# A nanobody against ubiquitin-conjugating enzyme E2 S

This site on ubiquitin-conjugating enzyme E2 S puts two kinds of chemistry side by side: helices that mix greasy and polar side chains, and a loop crowded with acids. A binder has to cover the hydrophobic surface without stranding charges or backbone groups that water would otherwise satisfy.

Target sequence: MASAGTMSNNVENLSPQIIRGVVKEMQDLVNNPPEGIKVQINEEDVTDIQAFIDGPAGTPYVGGLFKVKLTLGKGFPTEPPKAYFLTKIFHPNVAANGEICVNTLKKDWKSDLGIKHILLTIKCLLIVPNAESALNEEAGKLLLEHYDDYSQRAKMMTEIHAQVRKLYFKYTVIQ

Starting nanobody: DVQLQASGGGSVQAGGSLRLSCVASQNNLEILQAGWYRQVPGSQRERVALILPDVIQYAGSVEGRFTISRDNAKNSIYLQMNNLKPEDSAVYYCRALLYRYYWGQGTQVTVSS

Predicted starting complex, target first:
Amino acid sequence: MASAGTMSNNVENLSPQIIRGVVKEMQDLVNNPPEGIKVQINEEDVTDIQAFIDGPAGTPYVGGLFKVKLTLGKGFPTEPPKAYFLTKIFHPNVAANGEICVNTLKKDWKSDLGIKHILLTIKCLLIVPNAESALNEEAGKLLLEHYDDYSQRAKMMTEIHAQVRKLYFKYTVIQ
Amino acid sequence: DVQLQASGGGSVQAGGSLRLSCVASQNNLEILQAGWYRQVPGSQRERVALILPDVIQYAGSVEGRFTISRDNAKNSIYLQMNNLKPEDSAVYYCRALLYRYYWGQGTQVTVSS
Repeated sequence: MASAGTMSNNVENLSPQIIRGVVKEMQDLVNNPPEGIKVQINEEDVTDIQAFIDGPAGTPYVGGLFKVKLTLGKGFPTEPPKAYFLTKIFHPNVAANGEICVNTLKKDWKSDLGIKHILLTIKCLLIVPNAESALNEEAGKLLLEHYDDYSQRAKMMTEIHAQVRKLYFKYTVIQ
Repeated sequence: DVQLQASGGGSVQAGGSLRLSCVASQNNLEILQAGWYRQVPGSQRERVALILPDVIQYAGSVEGRFTISRDNAKNSIYLQMNNLKPEDSAVYYCRALLYRYYWGQGTQVTVSS
């Protein structure tokens, strides 16, 4: 049985103009992905933005594949998306539940920047963690005071949870 | 409110073809995303094909045999199904994003050996 109400989801919280913009931006990200970032289209809810970010070279995250999720709230695009790592990670700006520090995402946000900006910000956060906004106090202290321990813990968590052999999904049929 | 009307199902022998159609009831609405899904009793509904203006995706089991398309002038979404196999038998549903998500009624496809 199918009805208009069966798929009530977050698209109903956003204006049609915002939804059009989201679809356009997601298509662009699929067709022209930034280096090290691949988005997944959730056909059940286009506002459920999921992506994979490669662990950048020169970081303890190298070799990892990290799944992130963006949530578009009712204040989008005036407010930035909320963001979560779905792949477990040891990082100063990521809470135990995967939430990425909202103050970091909000800092240079402007309503015309879009989803690509948030994904690039998250990638940059993997390269340059911000110890001043630590959601993970242990990771923040290690980053500042015992970098080798921080690096070893982050690398170990990457090897346990983020290895490429974990399942990931290709969305496009064109290779 | 918008309604999607799916049609074009039927019975066909293996190796045959069918073309499914899905027509939106309002002709001034932009279809931002559309897809075809199928379900066999007792199983979860699975995605068969998805189309956005510049992106098309298929389930691996139908790639090369099925083609999704749309005709904005007719507010219609199509699924051309070629080289049909018995495992393609299912109720097929269209789904579209206009300003909300809408489902069409199912249309039965039956492929006999």

All structures and outcomes here come from computer prediction, with no assay behind them. Numbering is sequential along each chain, not an antibody scheme. Each step mutates the baseline, the best design so far, and is compared with it.

## CDR2 and the base of CDR3

Step 1 combines D54Y and R95S, and the nanobody is far less likely to bind, by the model. Its D54 had made a backbone hydrogen bond to target Q27, while R95 lay against target E44 and hydrogen-bonded to the backbone of E43 and E44. Serine is too short for that job, but the variant has no reliable pose, and either mutation could be responsible.

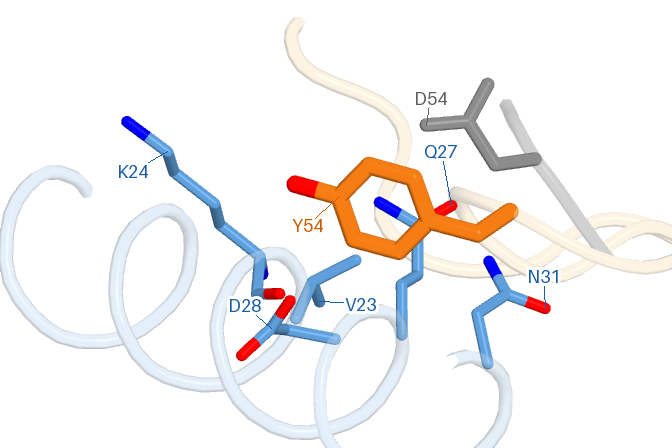
D54Y overlaid on the baseline pose near target Q27 and N31, with the old side chain gray, the new one orange and target residues blue. The close-ups each come from a single predicted structure, whose polar contacts are dashed; the description keeps to bonds found in a majority of the models.

With V55I and Q57K in step 2, the modelled interaction is essentially unchanged. Binder V55 rested on target Q27 and V30, whereas isoleucine only grazes Q27. Lysine turns a marginal position into a salt bridge with target E43, and the pose shifts, bringing framework Y37 and R47 to target E44. Gains and losses may cancel, and the baseline stays.

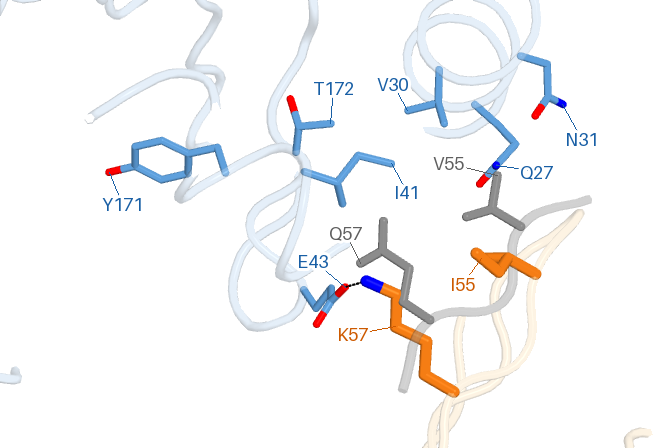
V55I and Q57K with target Q27, V30, I41 and E43.

Step 3, L52R with R95T, makes the modelled interaction much weaker. No dependable pose emerges. Arginine puts a charge where leucine sat against target Q27 and I41, and threonine probably cannot reach the acidic loop.

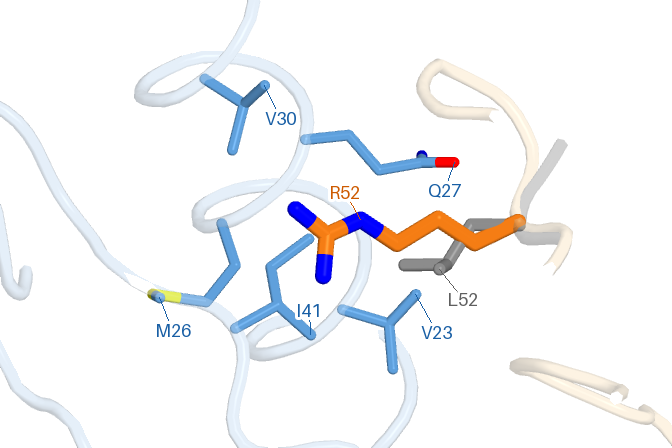
L52R overlaid on the baseline pose near target V23, Q27 and I41.

Q57A and R95H, in step 4, leave the design far less likely to bind, by the model. Binder Q57 only brushed target I41 and T172, so suspicion falls on the lost arginine, though the model cannot place this variant convincingly.

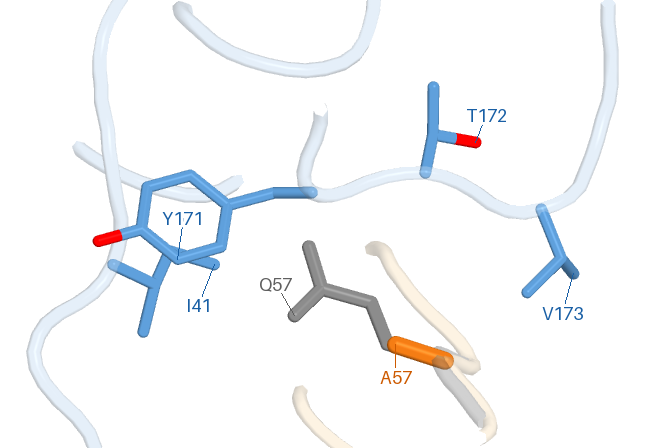
Q57A overlaid on the baseline pose near target I41 and T172.

Step 5 makes R95H alone, and the modelled interaction gets weaker. Losing R95's bonds to the backbone of target E43 and E44 is apparently enough to leave the pose uncertain. Histidine, serine and threonine all lack arginine's reach and dependable positive charge, which could contribute to every loss so far.

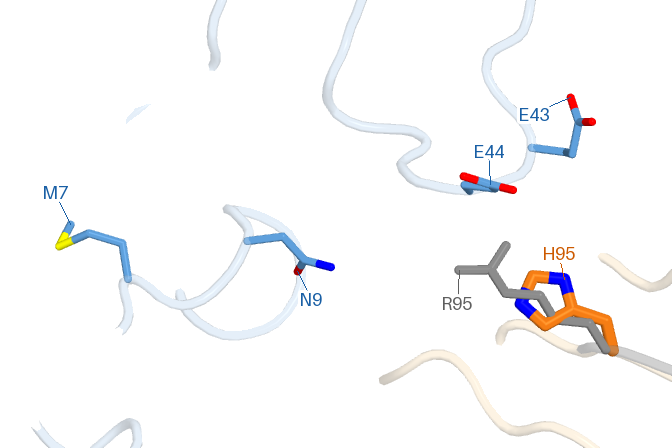
R95H beside target E43 and E44.

## The CDR2 turn

Step 6 pairs V55I with L98M, and the modelled interaction gets much stronger. Isoleucine keeps valine's contact with target V30 and reaches Y171, a good match for a larger hydrophobic group. Binder I51 also meets target I174, D54 settles against Q27, and Q33 against E43. Position 98 has no consistent target contact before or after. Since V55I also appeared in the neutral step 2, neither mutation can take sole credit. Both enter the baseline.

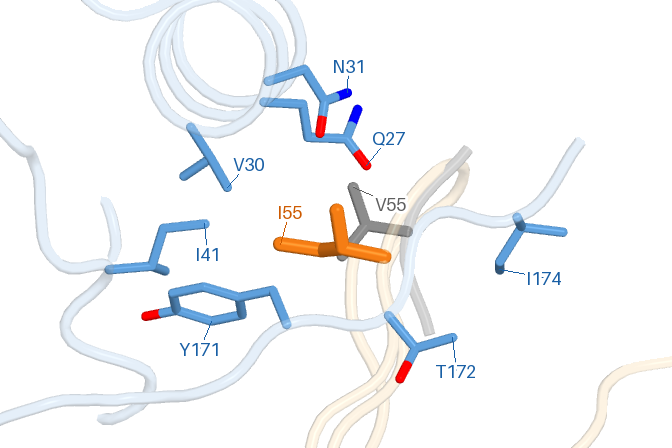
V55I with target Q27, V30 and Y171.

After P53G in step 7, the design is more likely to bind, by the model. Proline pressed on target Q27, while glycine hardly reaches it. The neighbors rearrange: binder L52 leaves Q27 for V23 and I41, and D54 hydrogen-bonds to target N31, although the new I51 and Q33 packing goes. Removing proline's ring plausibly lets the turn fit better. G53 is carried forward.

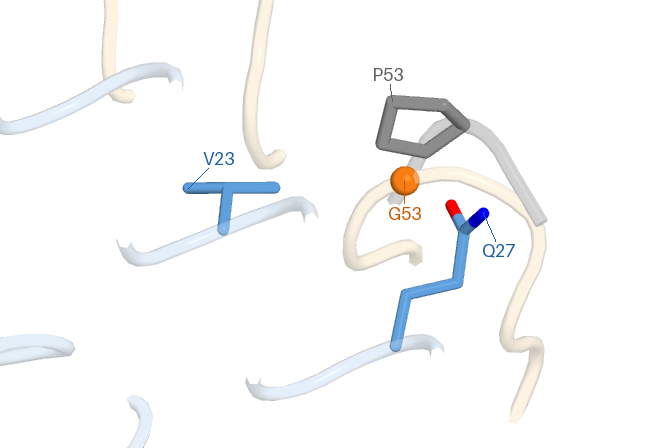
P53G beside target V23 and Q27.

## CDR1 and CDR3

Step 8 brings Q33D and R100K, and the modelled interaction becomes much weaker. Lysine lies against target E12 just as arginine did. Aspartate, however, loses Q33's hydrogen bond to the backbone of target E43, while binder Y37 loses its packing on E43 and R95 its salt bridge with E44. An acid beside an acidic loop is the likelier cause, though it is not tested alone.

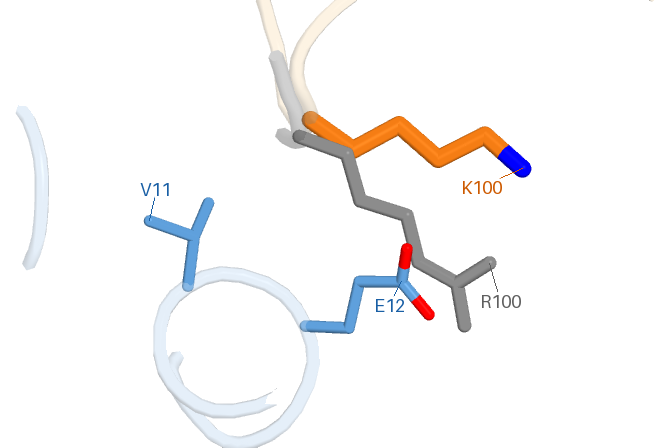
R100K beside target V11 and E12.

L97Y and Y101R together, in step 9, make binding far less likely, by the model. Binder L97 covered target I19 and V46. Y101 spread across N9, V11, E44 and D45 and hydrogen-bonded to the backbone of V46. Crowding at 97 or losing the ring at 101 could each hurt, and without a trustworthy pose the cause stays open.

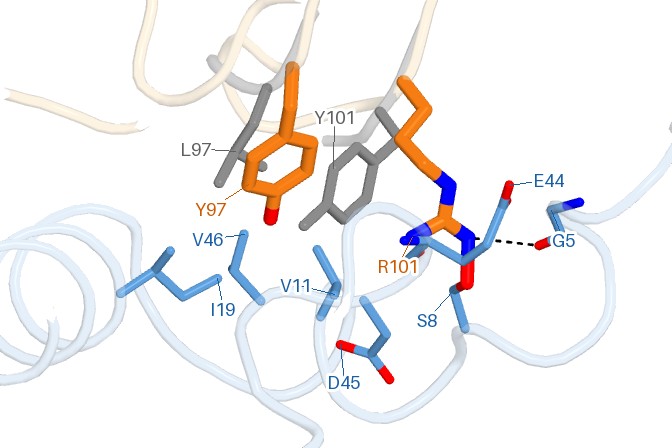
L97Y and Y101R with target V11, I19, E44, D45 and V46.

## Around the helix face

Step 10, G53A, leaves the modelled interaction about where it was. The added methyl restores packing on target Q27 at no evident cost. This suggests that step 7 owed more to removing proline than to glycine's special flexibility. The baseline keeps G53.

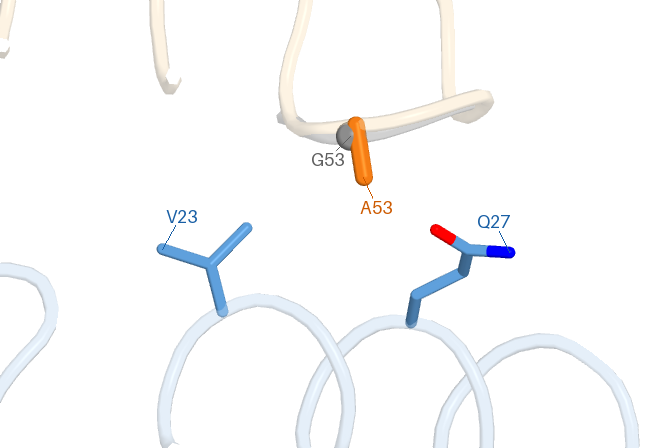
G53A beside target V23 and Q27.

In step 11, L52N makes the design far less likely to bind, by the model. Leucine nestled among target V23, I41 and V46, and asparagine abandons them for a hydrogen bond to Q27. Binder Q33 also loses its bond to the backbone of E43. New polar contacts with target E43 and E44 do not compensate, so covering this hydrophobic patch appears to matter more.

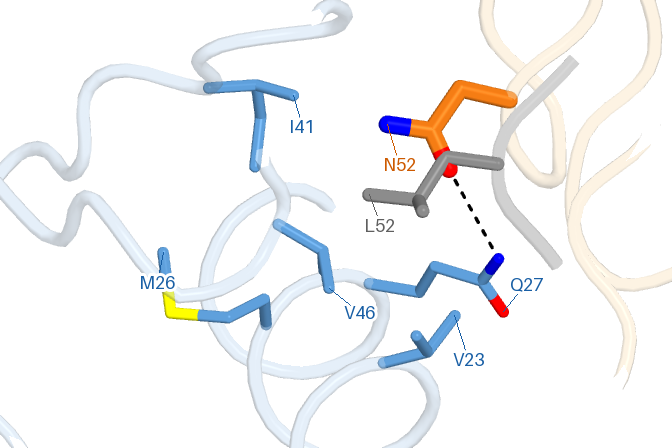
L52N with target V23, Q27, I41 and V46.

The modelled interaction is much weaker with step 12's L32T and Q33K, and no credible pose remains. Threonine offers less surface than the leucine that covered target I19 and R20. Lysine suits the acidic loop in charge, but may not reproduce glutamine's bond to the E43 backbone. Their effects cannot be separated.

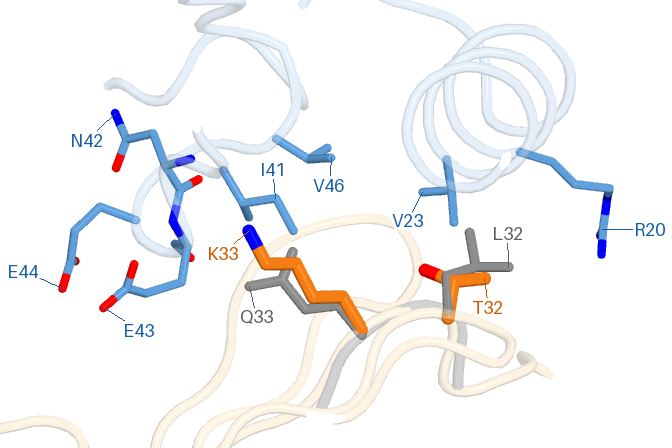
L32T and Q33K overlaid on the baseline pose near target R20, V23 and E43.

Step 13 introduces E30T and Q57L, and the design is about as likely to bind as before, by the model. The salt bridge from binder E30 to target R20 disappears, neither new residue holds a contact, and binder Y37 gains a hydrogen bond to target E43. The bridge seems dispensable, perhaps because water competes for it. Neither mutation is kept.

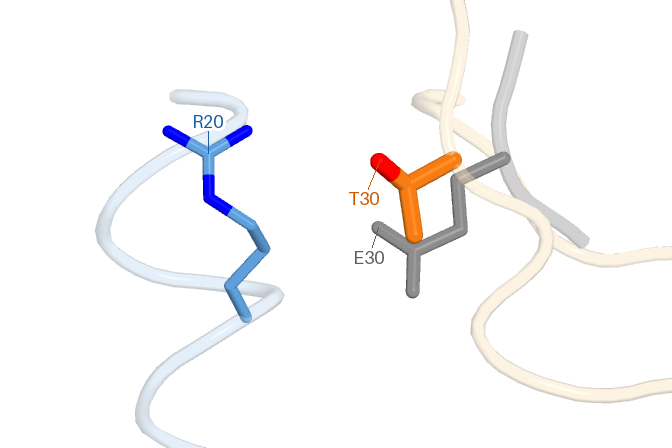
E30T beside target R20.

With L52I and G53T in step 14, the modelled interaction weakens sharply. Isoleucine touches target I41 and E43 but misses V23 and V46, and threonine leans on Q27. Binder Q33 and Y37 lose their hold on E43, though E30 gains a salt bridge with target K24. Both new side chains branch close to the backbone, which may fit this turn poorly, but either could be the cause.

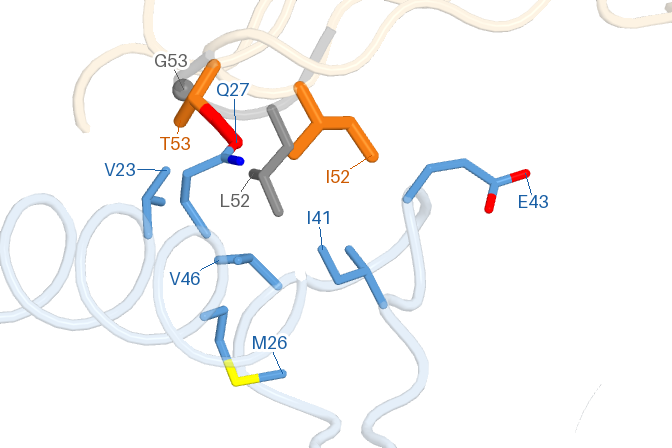
L52I and G53T with target V23, Q27, I41, E43 and V46.

Step 15, L52F, produces no real change in the modelled interaction. Phenylalanine keeps target V23, I41 and V46 covered and adds M26, while binder D54 loses its bond to N31. The patch seems to accept a larger hydrophobic group without rewarding it, and L52 stays.

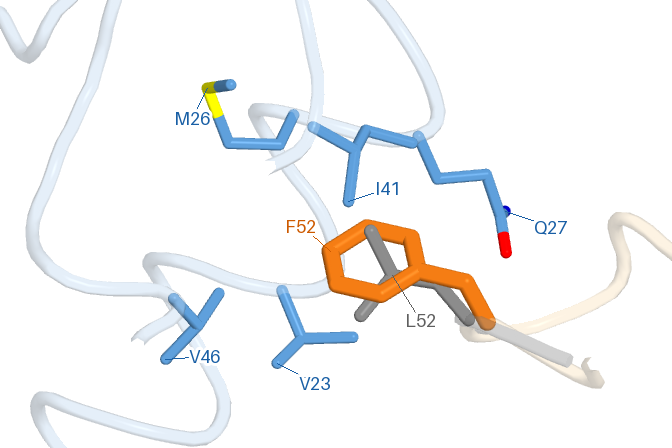
L52F with target V23, M26, I41 and V46.

## The flanks of the acidic loop

Y101H, in step 16, leaves the nanobody far less likely to bind, by the model. Histidine still lies against target V11, E44 and D45, but loses N9 and the hydrogen bond to the V46 backbone. A new salt bridge from binder R100 to target E12 does not make up for it. Tyrosine's length and hydroxyl probably matter, which would also fit step 9.

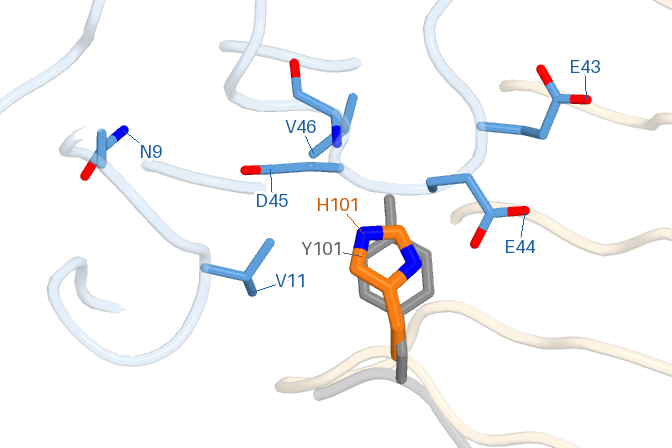
Y101H with target N9, V11, E44, D45 and V46.

The modelled interaction holds steady with L50M in step 17. Methionine rests on target E43 as leucine did, while binder L97 slips off target V46. Either nonpolar side chain seems adequate, and L50 remains.

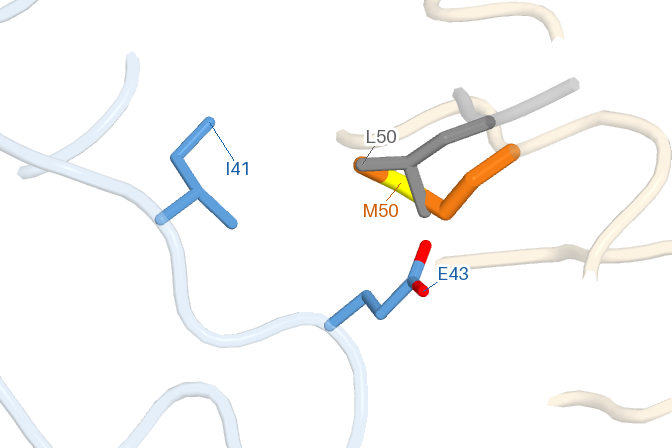
L50M beside target I41 and E43.

## What this target wants

The best design is the baseline from step 7, carrying P53G, V55I and L98M. It has a confidently predicted interface and is far more likely to bind than the starting nanobody, by the model.

Final sequence: DVQLQASGGGSVQAGGSLRLSCVASQNNLEILQAGWYRQVPGSQRERVALILGDIIQYAGSVEGRFTISRDNAKNSIYLQMNNLKPEDSAVYYCRALMYRYYWGQGTQVTVSS

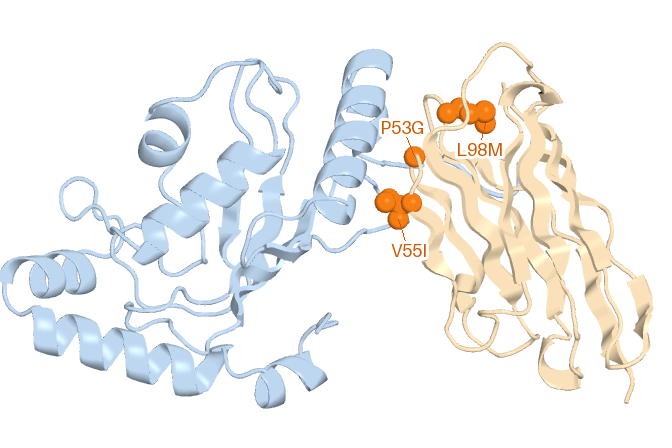
The final complex, with the target pale blue, the binder pale orange and the side chains that differ from the start as orange spheres.

The predictions favor a binder that grips the backbone of the acidic loop, with R95 at target E43 and E44 and Y101 at V46. Q33 and L32 also look worth keeping, as does L97, though all were changed only in pairs. Framework R45 and R47 supply further positive charge opposite the acids.

At binder position 52, the model favors leucine or phenylalanine covering target V23, I41 and V46. It prefers glycine or alanine to proline at 53, and I55 against target V30 when accompanied by M98. Positions 30, 50 and 57 look more forgiving.

The changes to avoid, by these predictions, are shorter residues at 95 or 101, a polar one at 52, and probably an acid at 33. Extra salt bridges do not appear to repay the loss of hydrophobic cover or backbone hydrogen bonds.